# Design review of a minibinder against a CopG family regulator

The target is a CopG family transcriptional regulator from Alphaproteobacteria, or possibly one domain of it. Its site spans a helix, the following loop and neighbouring strands that carry several arginines.

Target sequence: MAKKPTTRTETVFYDVVYEDGSQRSNRRVAAALLEGLDGGEDAVKADIARQDREISEKSGMPPLAIKALKRSGKK

Starting binder, 85 residues: SVRNFLKAMGYDENSKAFKTFVNVIEDMGLSPGLQMNIFLAIMENHVSQEALEKAAARAVELKKKYPGNPQKFADELVKALEEVS

Binder helix 1 initially lies against target Lys58 and Ser59. Helix 3 covers the hydrophobic target residues Ile55 and Met61 and reaches the target's Arg24, Arg27 and Arg28. All structures and binding effects here are inferred by computation, and none is measured. Each round is compared with the parent, the best design so far. Residues belong to the binder unless identified as the target's.

1. F5R with A8E lowers predicted affinity. In the parent, Phe5 rests against target Lys58 and Ser59, and Ala8 meets the same lysine. The variant cannot be placed reliably, so a poor fit of charges at these packing positions is only an inference.

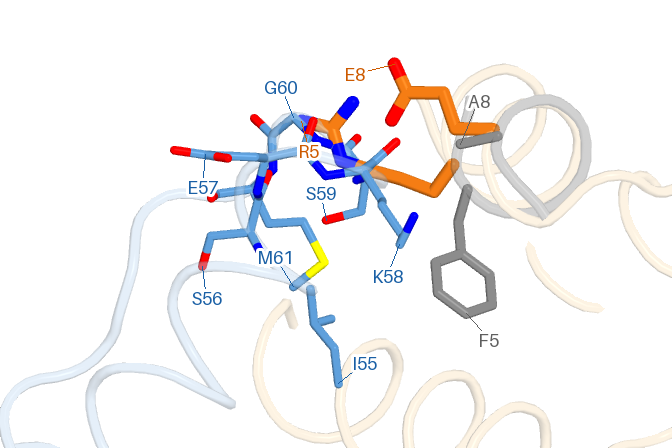
F5R and A8E overlaid on the parent's pose near target Lys58 and Ser59, with old side chains gray, new ones orange and target residues blue. Dashes in these pictures mark polar contacts in a single prediction; the text follows the consensus of the predictions, so the two can differ.

2. L40E and V78F leave predicted affinity about the same. Glu40 keeps leucine's packing against target Arg27 and Ile55 and adds salt bridges to target Arg24 and Arg27, while Phe78 newly reaches target Arg24. The cost of partly burying a charge may offset these gains. The starting design remains the parent.

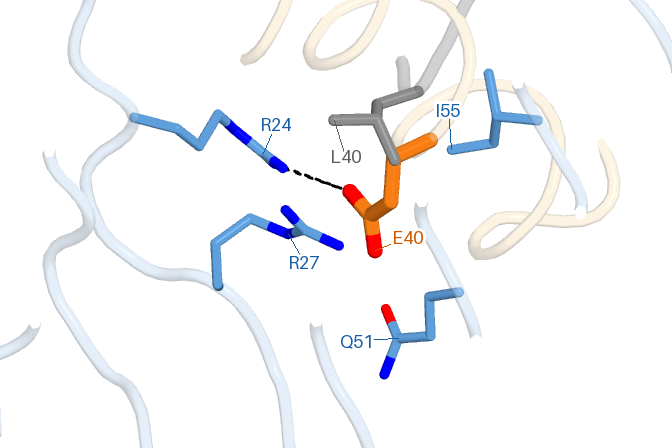
L40E beside target Arg24, Arg27 and Ile55.

3. With S31M and V78F, predicted affinity is much higher. Neither old side chain has a steady partner, whereas Met31 lies against target Asp20 and Ser22, and Phe78 against target Arg24. Gly33 and Asn37 gain hydrogen bonds to target Asp20 and Tyr18, respectively, and Leu34 meets target Ser22. The larger side chains appear to extend the interface across the strands, and both are carried forward.

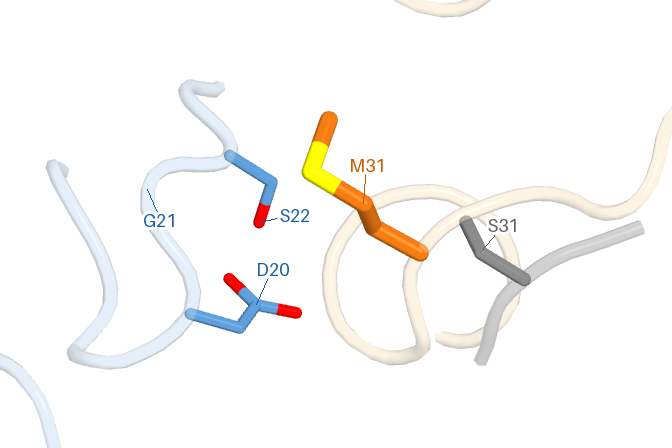
S31M beside target Asp20, Gly21 and Ser22.

4. Q35D plus E44Q gives much lower predicted affinity. Asp35 still touches target Met61, and Gln44 turns a marginal contact with target Gln51 into a hydrogen bond, but the Asn37 backbone loses its bond to target Arg24. That loss, or a carboxylate beside a hydrophobic methionine, may be responsible.

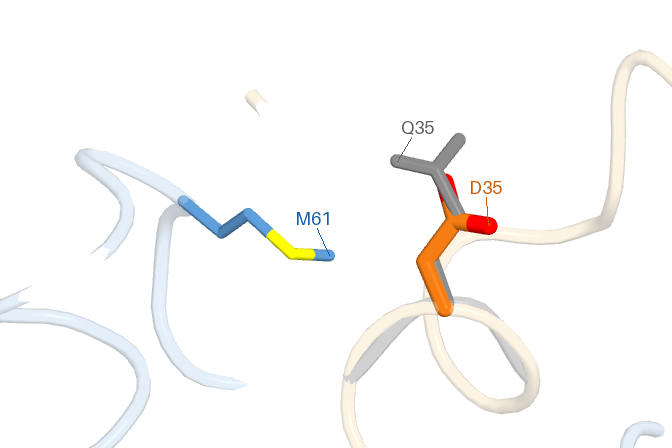
Q35D next to target Met61.

5. Combining F39Y, L40V and E82K lowers predicted affinity sharply. Tyr39 and Val40 keep their predecessors' partners, but Asn37 loses hydrogen bonds to target Tyr18, Arg24 and Arg27. Where Glu82 grazes target Arg24, Lys82 puts a positive charge near target Arg28, probably adding repulsion.

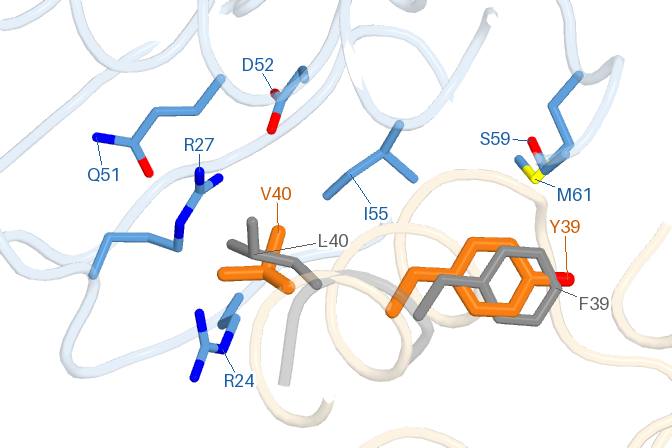
F39Y and L40V among target Arg24, Arg27, Ile55 and Met61.

6. After F5Y, M9P and E82Q, predicted affinity is far lower. The binder shifts, with residue 5 moving from target Lys58 and Ser59 to target Met61 and Pro62. Pro9 loses methionine's contact with target Lys58 and, lacking a backbone NH, may distort helix 1. Gln82 gains hydrogen bonds to target Asn26, but Ser1 and Gly33 lose their bonds to the target.

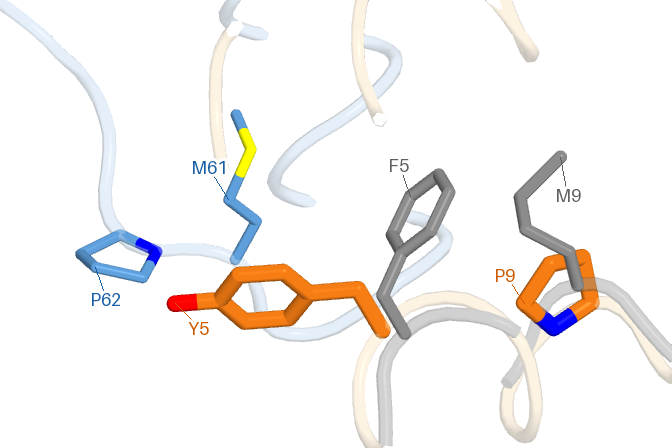
F5Y and M9P near target Met61 and Pro62, with the parent overlaid on the new pose.

7. S1G, L40N and F78V together make predicted affinity much lower. Gly1 preserves the backbone bond to target Ser59. Asn40 trades packing against target Arg27 for a hydrogen bond to target Arg24, which Val78 hardly reaches. Losing the aromatic cover on that arginine may matter, as may the accompanying loss of Asn37's hydrogen bonds.

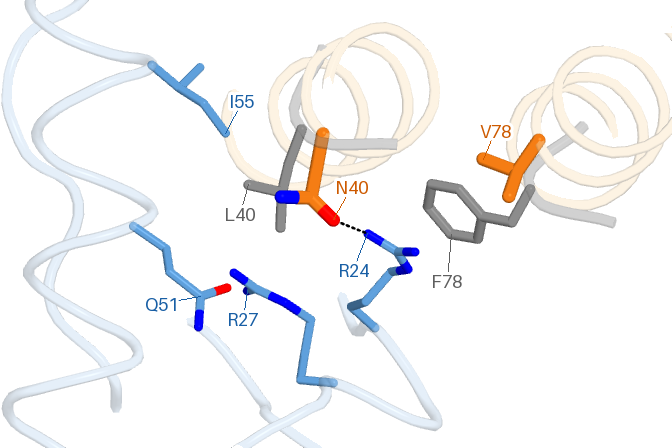
L40N and F78V around target Arg24, Arg27 and Ile55.

8. Pairing L40E with A41V yields much lower predicted affinity. Glu40 again forms salt bridges with target Arg24 and Arg27, and residue 41 still only brushes target Arg24. Asn37, however, exchanges its bonds to target Tyr18, Arg24 and Arg27 for one to the backbone of target Gln23. New charge pairs apparently do not make up for that rearrangement.

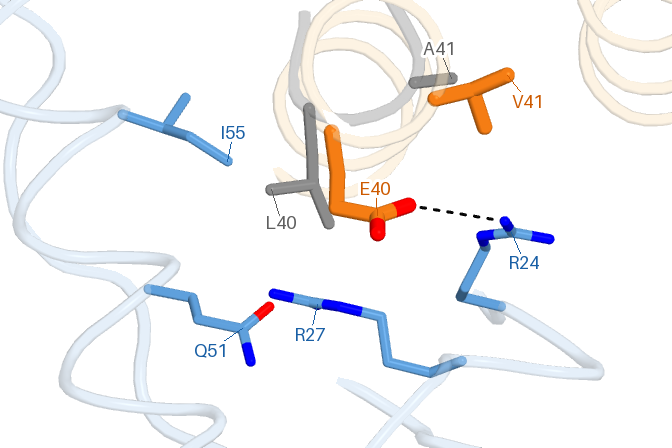
L40E and A41V near target Arg24 and Arg27.

9. For N4D, L34Q and F78L, predicted affinity is far lower. Asp4 stays against target Ser59, but Gln34 lets go of target Ser22 and Leu78 of target Arg24. Met31 and Gly33 also lose contact with target Asp20, suggesting that the strand side of the interface loosens.

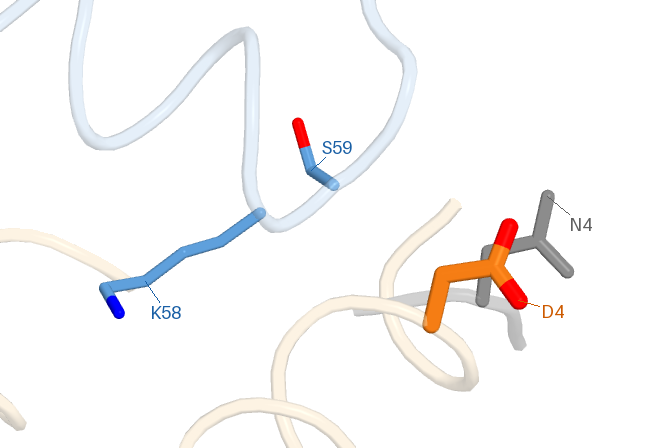
N4D beside target Lys58 and Ser59.

10. F39I and L40W lower predicted affinity greatly. Both parent residues cover target Ile55, with Phe39 also reaching target Ser59 and Met61. A branched isoleucine and a bulky tryptophan may fit this surface badly, though no dependable model of the complex emerges to confirm it.

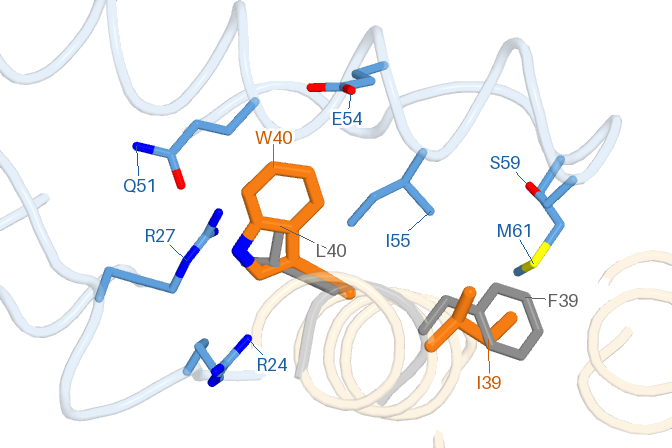
F39I and L40W with target Arg27, Ile55 and Met61.

11. The substitutions G33S, L34I and F78Y bring much lower predicted affinity. Ser33 bonds to target Asp20, as glycine does, and adds contacts with target Tyr18 and Ser22. Yet Ile34 scarcely reaches target Ser22, Tyr78 leaves target Arg24, and Gln71 leaves target Gln23. The lost packing plausibly outweighs the additions.

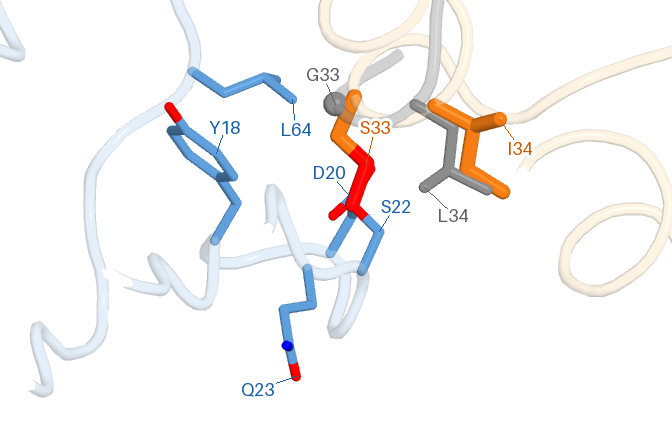
G33S and L34I near target Tyr18, Asp20 and Ser22.

12. With F39M and L40A, predicted affinity is lower. Met39 holds target Ile55 and Ser59 but misses target Met61, while Ala40 retains little of leucine's packing. Asn37 also loses its bonds to target Tyr18 and Arg27. The smaller side chains probably leave the centre of the interface underfilled.

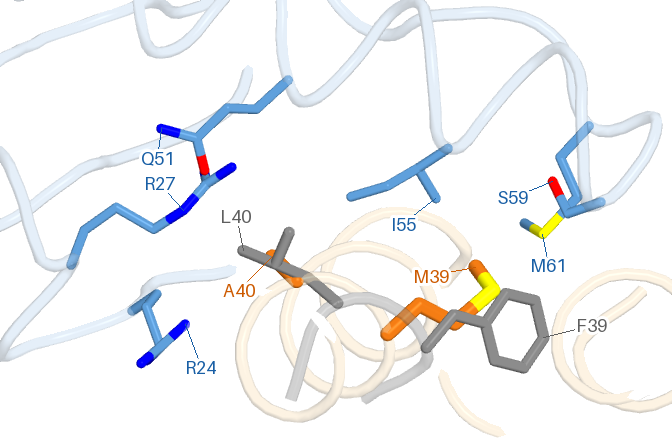
F39M and L40A facing target Arg27, Ile55, Ser59 and Met61.

13. S1Y with D75V leaves predicted affinity much lower. Tyr1 lies along the target from Ser59 to Pro62 but gives up serine's backbone hydrogen bond, and Val75 loses a faint contact with target Gln23. Asn37 loses bonds to target Tyr18 and Arg24, so the cost may spread beyond the substituted positions.

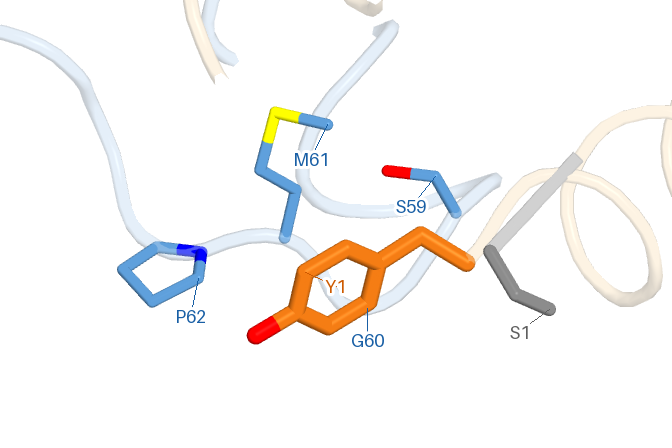
S1Y alongside target Ser59, Gly60, Met61 and Pro62.

14. M31L, L34M and L40R result in far lower predicted affinity. The parent residues touch target Asp20, Ser22, Arg27 and Ile55, but the variant's placement is uncertain. Repulsion between Arg40 and the target's arginines is a reasonable guess, though the substitutions cannot be separated.

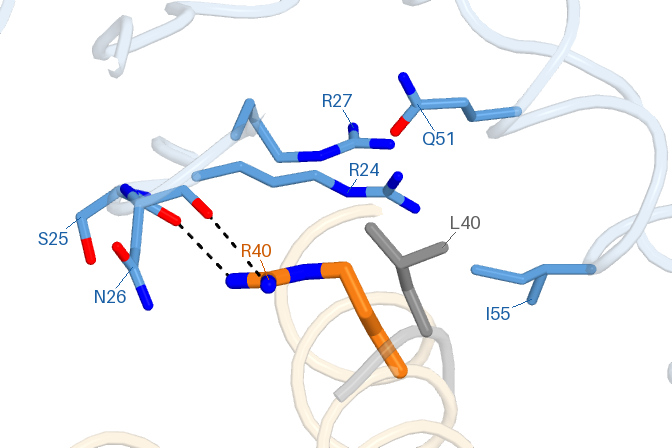
L40R near target Arg24, Arg27 and Ile55.

15. When P32L, Q35K and L40E are combined, predicted affinity is much lower. In the parent, Pro32 skims target Asp20, Met61 and Leu64, Gln35 touches target Met61, and Leu40 covers target Arg27 and Ile55. The variant has no trustworthy bound arrangement, so contacts cannot explain the result.

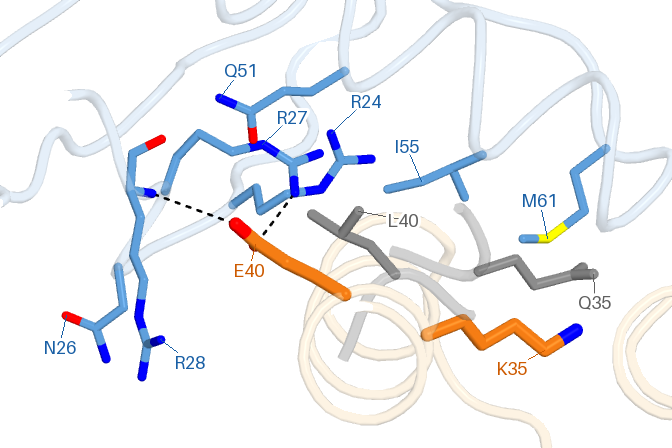
Q35K and L40E with target Arg24, Arg27 and Met61.

16. M36I, L40E and E61A give higher predicted affinity. Ile36 keeps methionine's contacts with target Asp52, Ile55 and Met61 and adds target Leu64. Glu40 retains leucine's packing while pairing with target Arg24 and Arg27, and residue 61 has no steady target contact before or after. Asn37 gains contacts with target Tyr18 and Arg24, and Glu44 pairs with target Arg28. Here the salt bridges seem to complement the Asn37 bonds. All three substitutions enter the parent.

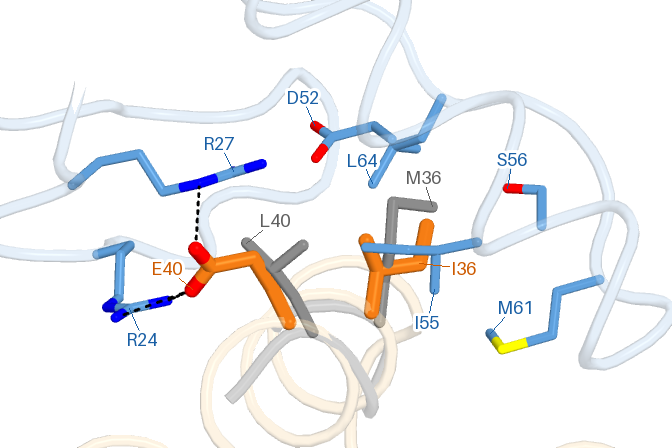
M36I and L40E among target Arg24, Arg27, Ile55 and Leu64.

17. The reversions M31S and I36M make predicted affinity far lower. Ser31 loses target Asp20 and only grazes target Ser22. Met36 gains a backbone bond to target Arg24 but loses target Leu64. Leu34 and Asn37 also release target Ser22 and Tyr18, respectively, suggesting that Met31, Ile36 or both help seat their neighbours.

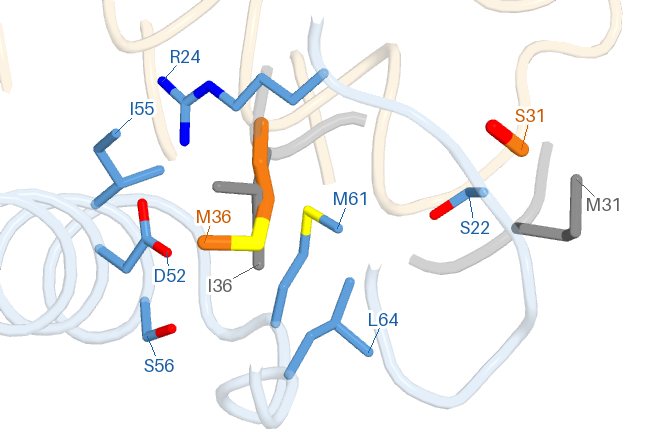
M31S and I36M near target Ser22, Arg24, Ile55 and Leu64.

18. With V2A and G29H, predicted affinity is higher. Neither position contacts the target steadily before or after. Phe5 gains packing against target Ile55, but that also occurs in several rejected variants, so the contacts leave this gain unexplained. Both substitutions are kept.

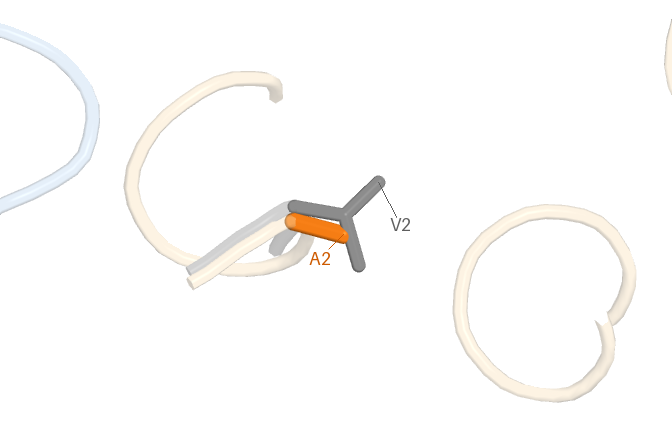
V2A, with no target residue close enough to be drawn.

The round 18 design is the best overall, with a confidently modelled interface and much higher predicted affinity than the start. It carries V2A, G29H, S31M, M36I, L40E, E61A and V78F.

Final binder: SARNFLKAMGYDENSKAFKTFVNVIEDMHLMPGLQINIFEAIMENHVSQEALEKAAARAVALKKKYPGNPQKFADELFKALEEVS

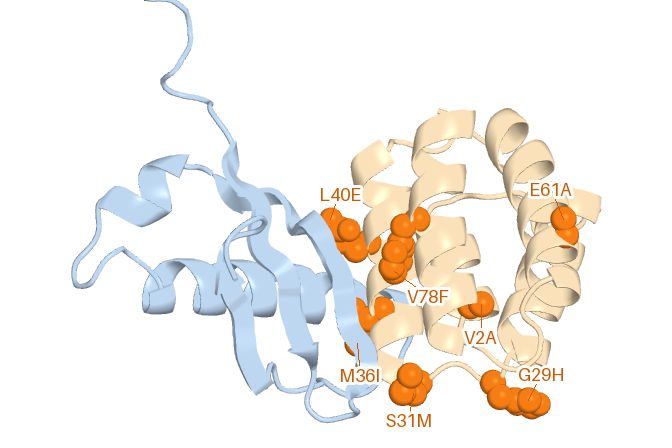
The final complex, with the target pale blue, the binder pale orange and side chains that differ from the start as orange spheres.

The predictions favor a binder that covers both the target's helix and its strands. On the helix side, they favor hydrophobic Ile36 and Phe39 over target Ile55 and Met61, nonpolar Phe5, Ala8 and Met9 along target Lys58, and a backbone bond from residue 1 to target Ser59. On the strand side, they favor Met31 and Leu34 against target Ser22, a small Gly33 beside target Asp20, and aromatic Phe78 on target Arg24. Asn37 is never substituted, but loss of its hydrogen bonds to target Tyr18, Arg24 or Arg27 repeatedly accompanies lower predicted affinity.

Acidic Glu40 and Glu44 match the target's arginines, although Glu40 is part of a predicted gain only where Asn37 keeps its bonds. The predictions disfavor variants with positive charge facing those arginines, charge at position 35, charge or proline on the nonpolar face of helix 1, or small or very bulky side chains at 40. Because every round combines substitutions, these preferences are better supported together than one at a time.